Recognition of a bacterial peroxiredoxin by a minibinder

A cysteine near the start of a helix, preceded by serine, proline and glycine, distinguished the site considered here. It belonged to the target, a bacterial thioredoxin-dependent peroxiredoxin, one of a family of enzymes that reduce peroxides. All structures and effects reported below were computed by structure prediction, and none was measured.

The target sequence was: MAPDFTLLDQNGEAVTLSKLRGKPVVLAFYPAASSPGCTKELCAFRDDLAAFESVDAVVLGISSNTVEEQKRFSEAQGYRFRLLADVGGKVRKLYGVPNTLGVLPGRVTYVIDKEGKVVKVHNSQMDFLSHVEEAKRALALMRS

The starting minibinder, 63 residues long, was: PPSFEDFGFTREETKEYLLELAEELPEEQGENIRKYVAADNEYILLMFADVFFDELKEIKKRR

A model of the two together, with the target as the first chain:
């Protein structure tokens, strides 16, 4: 089961994972808002958002950035999904997100089914586009 | 793949700014950064530049 949490999104609005039961959730942990890699990754989610919405999946980006930093990132790139401000990294720790090289916050995407069970964990620090593709593949397998 | 041009820093600027950042972080974190800067591996340096992008921009602004 995916650990529950409540965090503020880029608009200061609360998101509680357990309140999303009934919908698949793609939870994409990224190291740092507005970085070139995070921009490529989240722009790929943005460009494919319709595919996630077609199966009622909720896409959530998450990093240890503040609400203001997530808002700046979202506005600069036109993201229509929520970016969660995990200030202090408490949810990242709760999920046990592995570090890369032992020191870098990892880039890891969790696919969570509509009952709140983790069905896919994808870890890739520098293959930015693989996160959106593996999330889509996991959601497709869930429908079969 | 990303390049140093994607970050707006040269390879040498990236190393310089990462070393300055290492002095501002807790000892264990700073030591790890210095270790990877000394290794001078392009792929690893790009990982650090991506993760610490905002911090490196701030250091560049102070120059």
């Amino acid at each position: 089961m995916a650990p529950d949490f409540t965090l503020l999104d880029q608009n200061g609005e609360a998101v509680t994972l357990s309140k999303l039961r009934g919908k698949p959730v793609v939870l994409a942990f990224y190291p740092a808002a507005s970085s070139p890699g995070c921009t490529k990754e989240l722009c790929a989610f943005r460009d494919d958002l319709a595919a996630f919405e077609s199966v009622d999946a909720v896409v959530l980006g998450i990093s240890s950035n503040t609400v203001e930093e997530q808002k700046r990132f979202s506005e600069a790139q036109g993201y229509r999904f929520r970016l969660l401000a995990d200030v202090g990294g408490k949810v990242r720790k709760l999920y046990g997100v592995p570090n890369t090289l032992g020191v870098l916050p990892g880039r890891v995407t969790y696919v969570i089914d509509k009952e709140g069970k983790v069905v896919k964990v994808h870890n890739s620090q520098m293959d930015f586009l693989s996160h959106v593709e593996e999330a889509k593949r996991a959601l497709a397998l869930m429908r079969s | 793949p990303p390049s140093f041009e994607d970050f707006g820093f040269t390879r040498e600027e990236t190393k310089e700014y990462l070393l300055e950042l290492a002095e501002e972080l807790p000892e264990e974190q700073g030591e790890n950064i210095r270790k990877y800067v000394a290794a001078d591996n392009e792929y690893i340096l790009l990982m650090f530049a991506d993760v610490f992008f905002d911090e490196l921009k701030e250091i560049k602004k102070r120059r």

Around that cysteine, Cys38, the target presented Ser35, Pro36, Gly37 and Arg107. Its nonpolar surface included a loop bearing Leu101, Val103 and Leu104, and a patch formed by Met126 and Phe128. The binder met the site with its second and third helices and its amino-terminal loop. Each variant was compared with the parent sequence, meaning the best design up to that point.

V51L+D54S was predicted to make the binder bind the target worse. The binder's Val51 had rested against the target's Pro31 and Leu104, while its Asp54 only grazed the target's Ala33. The variant could not be placed reliably on the target. The larger leucine may have crowded its neighbors, but its effect could not be separated from that of the serine. The starting design remained the parent sequence.

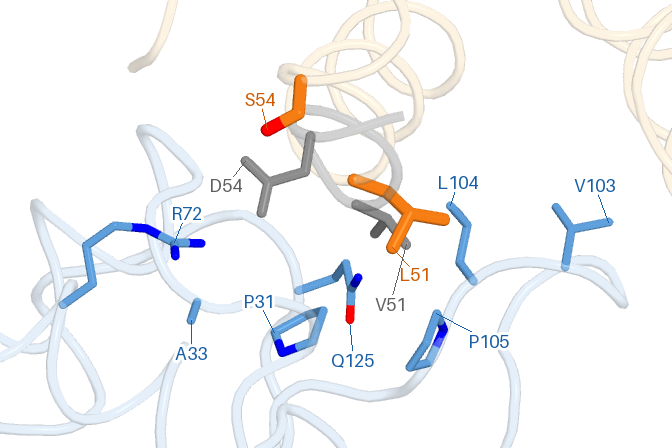
V51L+D54S near the target's Pro31, Ala33 and Leu104, with old side chains in gray, new ones in orange and target residues in blue. Throughout, dashed lines are the polar contacts of just the one model drawn; only those that persist from model to model count as bonds in the text.

Checked in silico, N32R+V51A+D54R looked like an improvement. The binder's Arg54 formed a salt bridge with the target's Glu69, a carboxylate that an aspartate would tend to repel. Its Arg32 touched the target's Gly102 as well as Val103, and its Ala51 kept the valine's contacts with less bulk. The binder's Gln29 and Ile33 also met the target's Val103, although its Asp6 lost a salt bridge to the target's Lys40. Charge pairing at position 54 was a plausible contributor, but no mutation was isolated. All three entered the parent sequence.

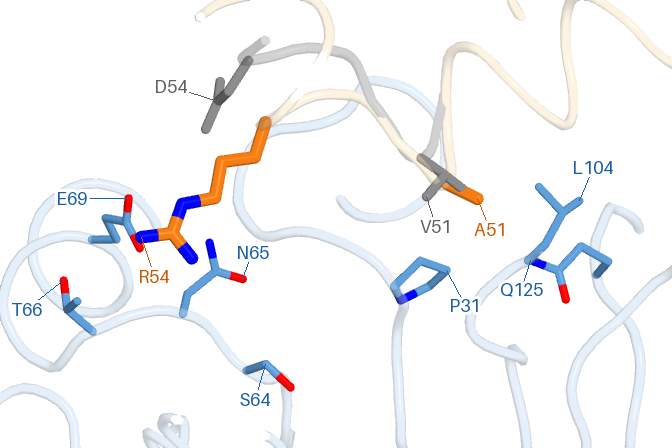
V51A+D54R with the target's Pro31, Ser64, Glu69 and Leu104.

In the model, P2M+F53Y left the binder far better at binding. The binder's Pro2 had touched only Phe128 of the target in the parent sequence, whereas the longer, flexible Met2 reached Pro36, Lys40 and Met126 as well. The binder's Tyr53 lay along the target's Ser34, Ser35 and Pro36, as phenylalanine had, and its Arg54 gained a hydrogen bond to the backbone of the target's Ser64. The broader nonpolar coverage by methionine offered an explanation, though tyrosine may have shared the credit. Both mutations were carried forward.

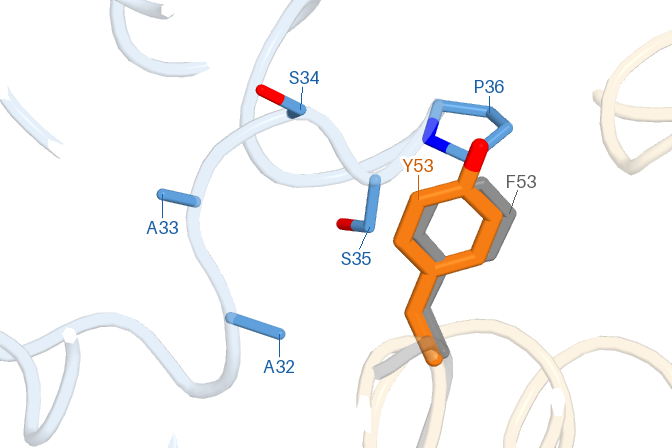
F53Y beside the target's Ser34, Ser35 and Pro36.

The calculations indicated that F7Y+A39M disfavored complex formation. The binder's residue 7 touched the target's Pro36 with either ring, and its residue 39 had no lasting contact before or after. Elsewhere, the binder's Met2 left the target's Met126, its Asp6 left Pro36, and its Arg54 lost the bond to Ser64. The added hydroxyl may have displaced the amino-terminal loop, although an indirect effect of the new methionine was also possible. Neither mutation was kept.

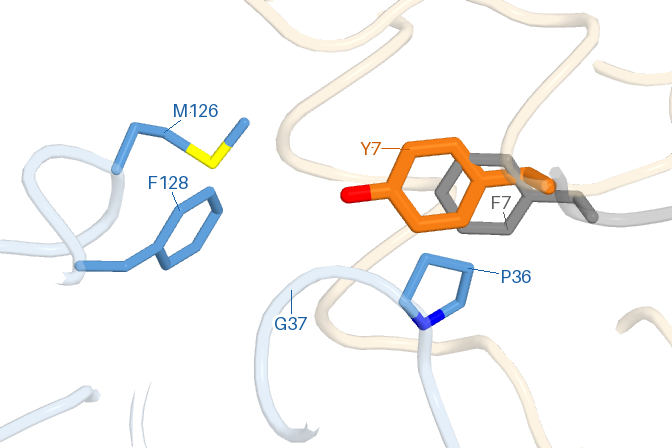
F7Y with the target's Pro36, Gly37, Met126 and Phe128.

M47Q made predicted binding far worse. The binder's Met47 had spanned the target's Leu101, Leu104, Gln125 and Met126, linking the two nonpolar regions. Glutamine retained only Met126. Since the side chains are similar in length, the loss probably reflected chemistry: an amide is costly to remove from water and a poor partner for leucines. The parent sequence kept methionine.

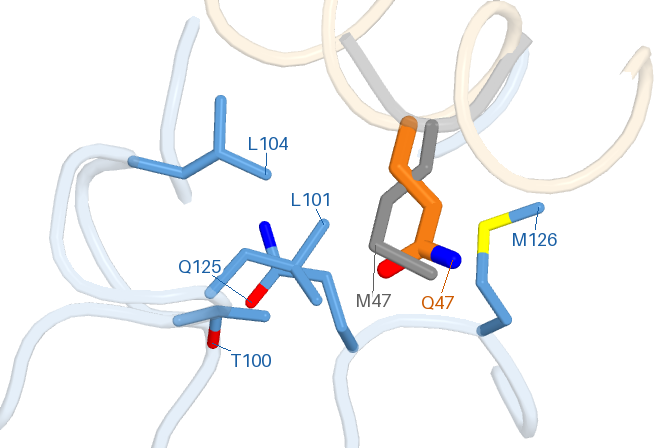
M47Q among the target's Leu101, Leu104, Gln125 and Met126.

On computational testing, S3T+F7Y+F48M looked like a large setback. The binder's residue 3 had no stable contact in either form, and its Tyr7 stayed against the target's Pro36. Its Phe48 had touched the target's Leu101, Val103 and Leu104, while methionine touched only Leu104. The binder's Tyr36 gained a hydrogen bond to the target's Leu101 backbone, but its Met2, Asp6 and Arg54 lost the same contacts as in the earlier F7Y variant. That recurrence cast suspicion on Tyr7 without establishing the cause. The set was discarded.

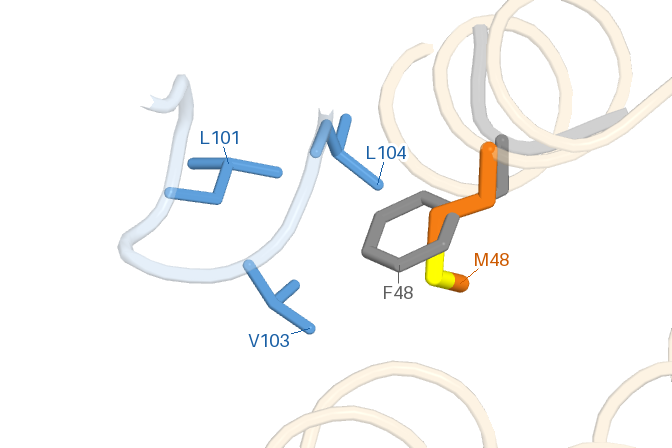
F48M facing the target's Leu101, Val103 and Leu104.

M2S+I44F+M47K appeared in the model to leave the binder much worse at binding, and no dependable complex emerged. Serine shortened the binder's broadly engaged Met2, while phenylalanine enlarged its Ile44, which had only brushed the target's Leu101. Lysine brought a charge to where the binder's Met47 had met the target's leucines. Any of these could have contributed, and the parent sequence was unchanged.

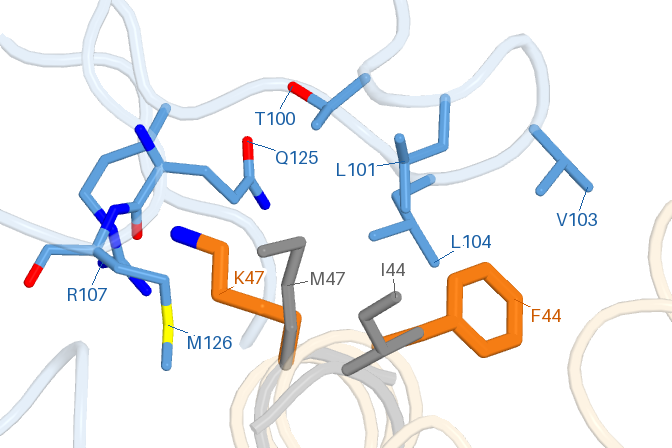
M47K+I44F, laid onto the parent sequence's pose, near the target's Leu101, Leu104 and Met126.

M2P+R32N+R54D, which restored three starting residues, was calculated to strongly disfavor complex formation. The binder's Pro2 missed the target's Met126, and its Asn32 exchanged contact with Gly102 for a hydrogen bond to the target's Leu101 backbone. Its Asp54 bonded to the target's Asn65 but put a negative charge near Glu69, in place of the salt bridge. The new hydrogen bonds evidently did not compensate. Met2, Arg32 and Arg54 thus seemed valuable as a group, and they stayed.

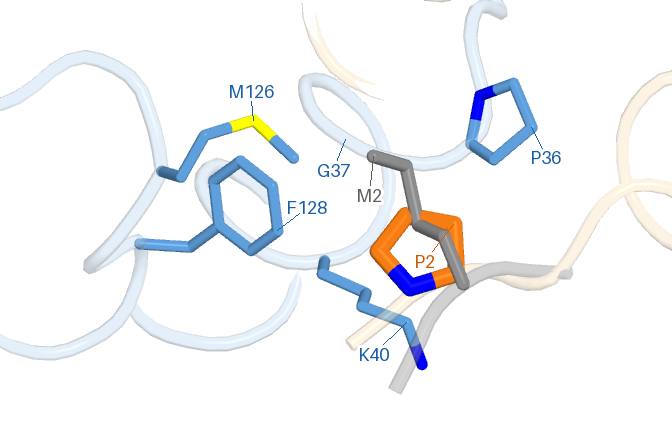
M2P with the target's Pro36, Lys40, Met126 and Phe128.

F48M alone was predicted to make the binder bind better. The binder's Met48 kept the target's Leu104 but gave up Leu101 and Val103, and its Met2 lost touch with the target's Lys40. These contacts did not explain the gain, though a flexible chain may have fitted more easily than a rigid ring. The result suggested that S3T+F7Y+F48M had suffered from its other mutations or from their combination. Met48 joined the parent sequence.

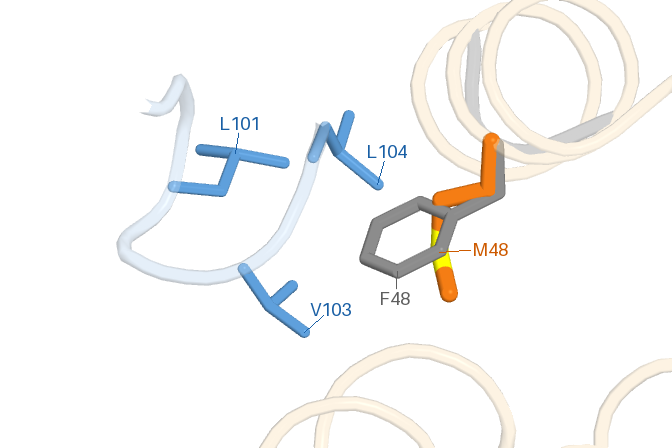
F48M beside the target's Leu101, Val103 and Leu104.

Examined in silico, Y53P looked like a step down. The binder's Tyr53 had covered the target's Ser34, Ser35 and Pro36, whereas proline touched Ala32 and Ser35. The binder's Asp50 gained a backbone hydrogen bond to the target's Ser35, but its Ala51 lost Pro31 and its Phe52 lost Val103. Proline lacks both an aromatic face and a backbone amide hydrogen, so it may have distorted the helix while shrinking the contact surface. Tyrosine was retained.

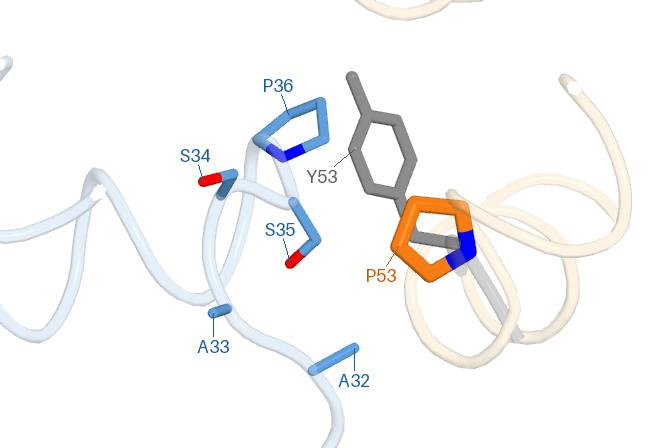
Y53P along the target's Ala32, Ser34, Ser35 and Pro36.

In the model, Y43W left the binder worse at binding. Both the binder's Tyr43 and the tryptophan replacing it leaned on the target's Met126. Aromatic rings generally pair well with methionine, but the larger ring found no additional partner. The contacts gave no clear reason for the decline, and the mutation was dropped.

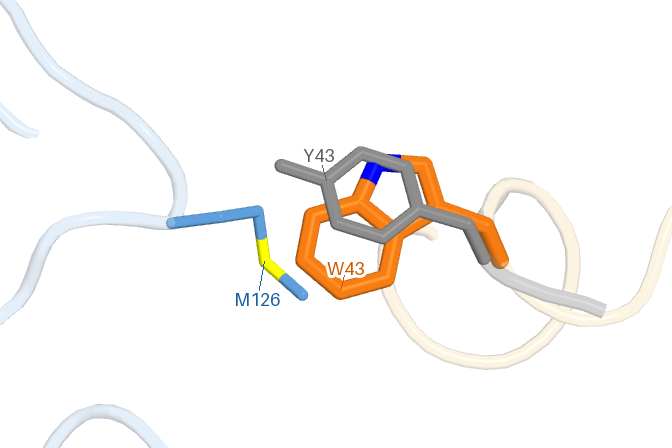
Y43W next to the target's Met126.

According to the calculations, D50K strongly disfavored complex formation. The binder's Asp50 had formed hydrogen bonds with the target's Ser35 and Gly37 backbone, together with a salt bridge to Arg107. Such a site suits an anion, because it combines hydrogen bond donors with a positive charge. Lysine could not accept those bonds and would be expected to repel the arginine. The model found no convincing pose, and aspartate stayed.

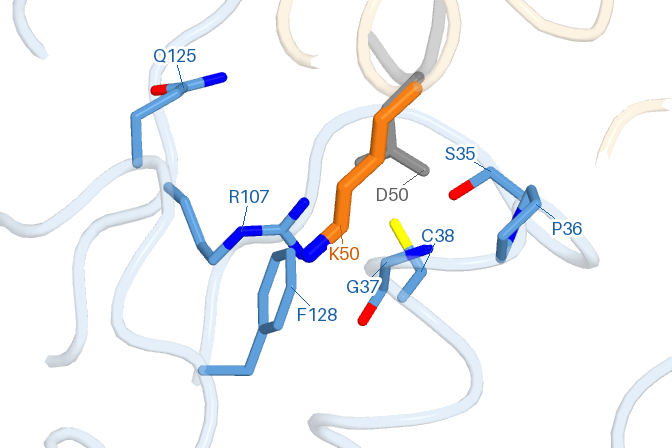
D50K, laid onto the parent sequence's pose, near the target's Ser35, Gly37, Cys38 and Arg107.

Q29E made essentially no difference to predicted binding. The binder's residue 29 touched the target's Val103 as either glutamine or glutamate. That contact probably depended on the carbon chain they share, leaving the polar tip free to vary. The parent sequence kept glutamine.

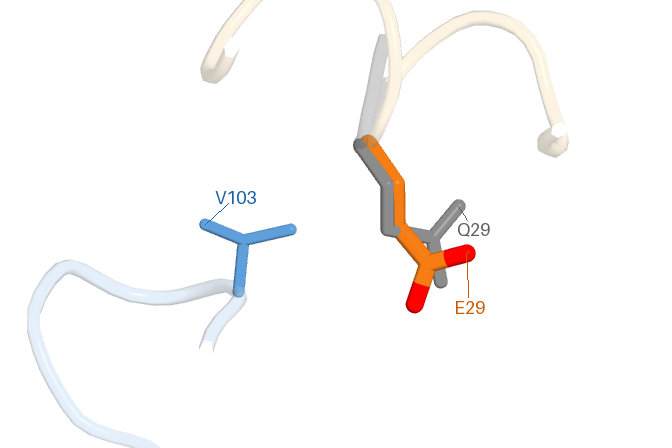
Q29E beside the target's Val103.

Assessed computationally, M47Y looked like a major loss. The binder's Tyr47 formed a hydrogen bond to the backbone of the target's Met126 and touched Met126 and Phe128, but abandoned Leu101, Leu104 and Gln125. The binder's Met2 also lost the target's Met126. Tyrosine and glutamine had both forfeited the leucines, suggesting that this position needed a pliable nonpolar chain more than a hydrogen bond. Met47 was again retained.

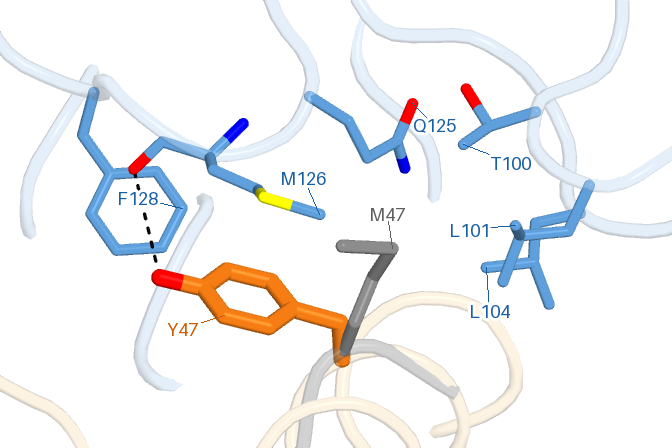
M47Y with the target's Leu101, Leu104, Met126 and Phe128.

F7Y+R32L+R54M appeared to leave the modelled binder far worse at binding. The binder's Leu32 preserved contact with the target's Gly102 and Val103, but its Met54 merely skimmed Ala33, and the salt bridge to the target's Glu69 was gone. As in the other Tyr7 variants, the binder's Met2 and Asp6 lost the target's Met126 and Pro36, respectively. Its Met47 also lost Leu104. The missing charge pair and a shifted loop were both plausible causes, and none of the mutations was adopted.

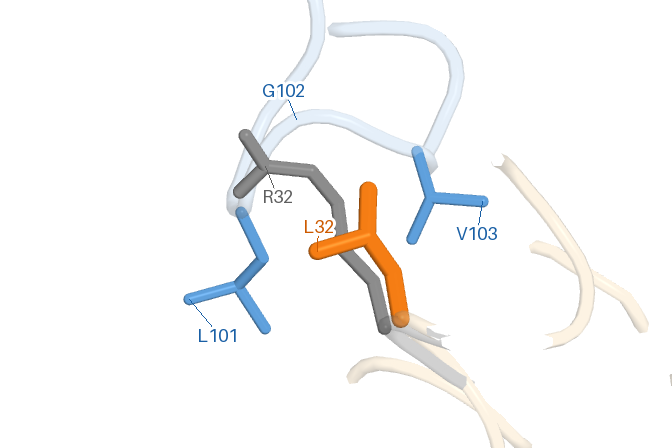
R32L near the target's Leu101, Gly102 and Val103.

The calculations indicated that Y43F+M48Y+F52I heavily disfavored complex formation, with no reliable binding arrangement. In the parent sequence, the binder's Tyr43 met the target's Met126, its Met48 met Leu104, and its Phe52 covered Val103, Leu104 and Pro105. A polar ring at 48 and a smaller, branched chain at 52 may have spoiled the fit against the target's loop, though the individual effects were unresolved. The variant was set aside.

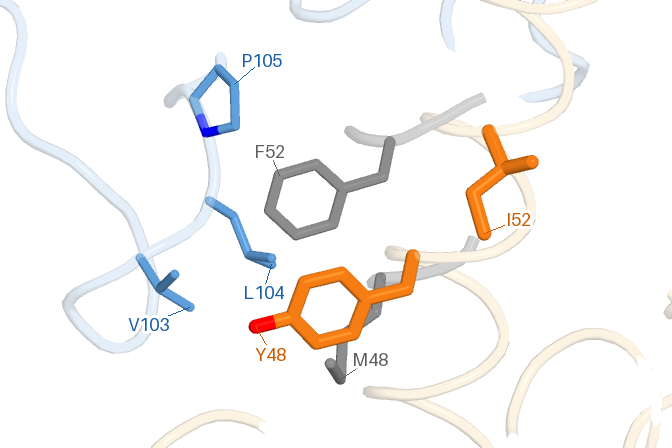
M48Y+F52I, laid onto the parent sequence's pose, beside the target's Val103, Leu104 and Pro105.

M2E+I33R was predicted to make the binder bind much worse, and its position on the target became uncertain. The binder's Met2 had contacted the target's Pro36, Met126 and Phe128, and its Ile33 had contacted Val103. Both mutations introduced charge against nonpolar partners, probably at a cost in lost hydration. Neither was carried forward.

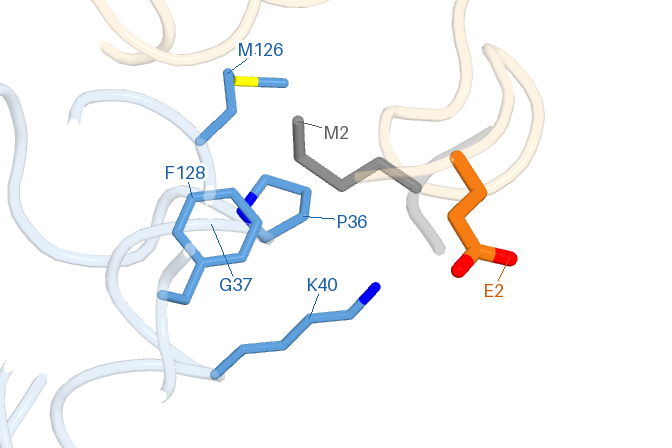
M2E with the target's Pro36, Lys40, Met126 and Phe128.

Checked in silico, M47Y+D50E+R54P looked like a steep decline and yielded no trustworthy complex. Tyrosine at the binder's position 47 had already fared poorly alone, and proline removed the arginine that paired with the target's Glu69. Glutamate preserved the charge of the binder's Asp50, but its extra length may have mismatched the target's Ser35, Gly37 and Arg107. In such company it could not be judged separately. The parent sequence stood.

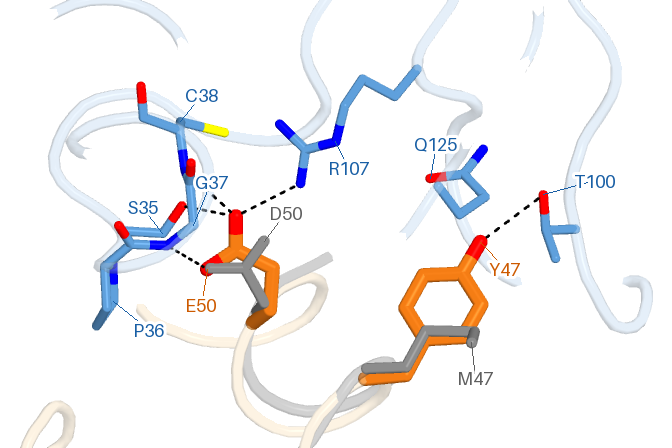
D50E+M47Y near the target's Ser35, Gly37, Arg107 and Gln125.

In the model, Y36R+D50R left the binder far worse at binding, without a well-defined pose. The binder's Tyr36 had lain against the target's Leu101, an unlikely partner for a charged group. Arginine at the binder's position 50 replaced the carboxylate that had engaged the target's Arg107. The result agreed with D50K, although the mutation at 36 may have added to the loss. Both were rejected.

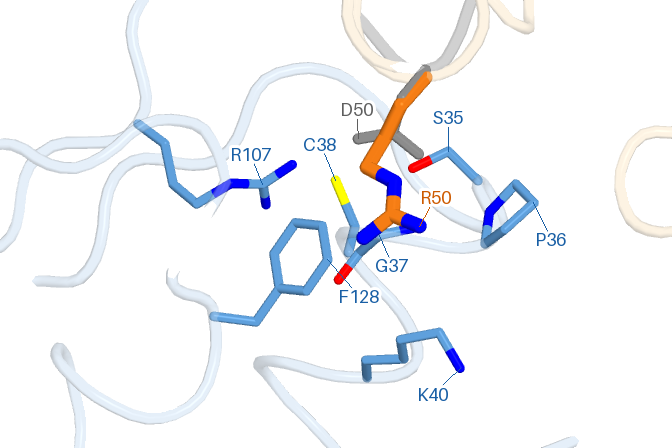
D50R, laid onto the parent sequence's pose, near the target's Ser35, Gly37, Cys38 and Arg107.

The best design overall carried P2M+N32R+F48M+V51A+F53Y+D54R. It was predicted to bind far better than the starting design, and its interface was modelled with confidence.

Its sequence was: PMSFEDFGFTREETKEYLLELAEELPEEQGERIRKYVAADNEYILLMMADAFYRELKEIKKRR

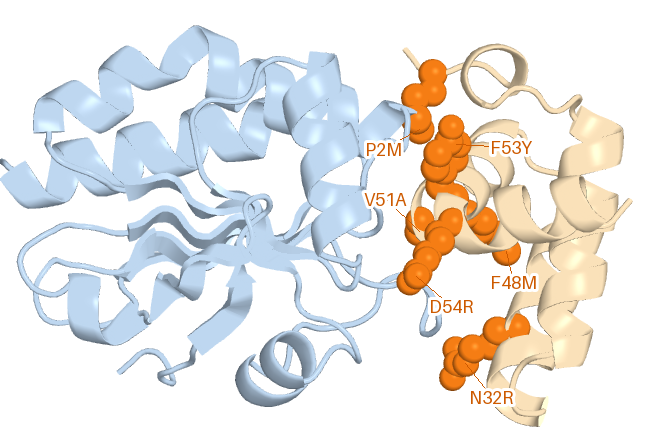
The whole final complex, with the target in pale blue, the binder in pale orange and side chains that differ from the start as orange spheres.

The predictions favored a binder that combined a carboxylate anchor with a fitted nonpolar surface. The binder's Asp50 supplied the anchor, engaging the target's Ser35, Gly37 and Arg107, and its Met47 linked the target's Leu101 and Leu104 to Met126. Single mutations at either position brought large predicted losses. Against the target's Leu104, methionine was preferred to phenylalanine at the binder's position 48. Tyrosine was preferred to proline at 53, along the target's Ser34 to Pro36, and to tryptophan at 43, beside its Met126.

Support for other binder positions came from combined mutations and was less certain. The models favored a long nonpolar chain at 2 over the target's Pro36, Met126 and Phe128, a small residue at 51 near its Pro31, and arginine at 54 opposite its Glu69. The binder's Arg32, Ile33, Tyr36 and Phe52 covered the target's loop from Leu101 to Pro105, while position 29 tolerated either an amide or a carboxylate. The predictions argued against positive charge at 50, polar groups at 47, proline in the third helix and, more tentatively, tyrosine at 7 or charged residues facing the target's nonpolar patches.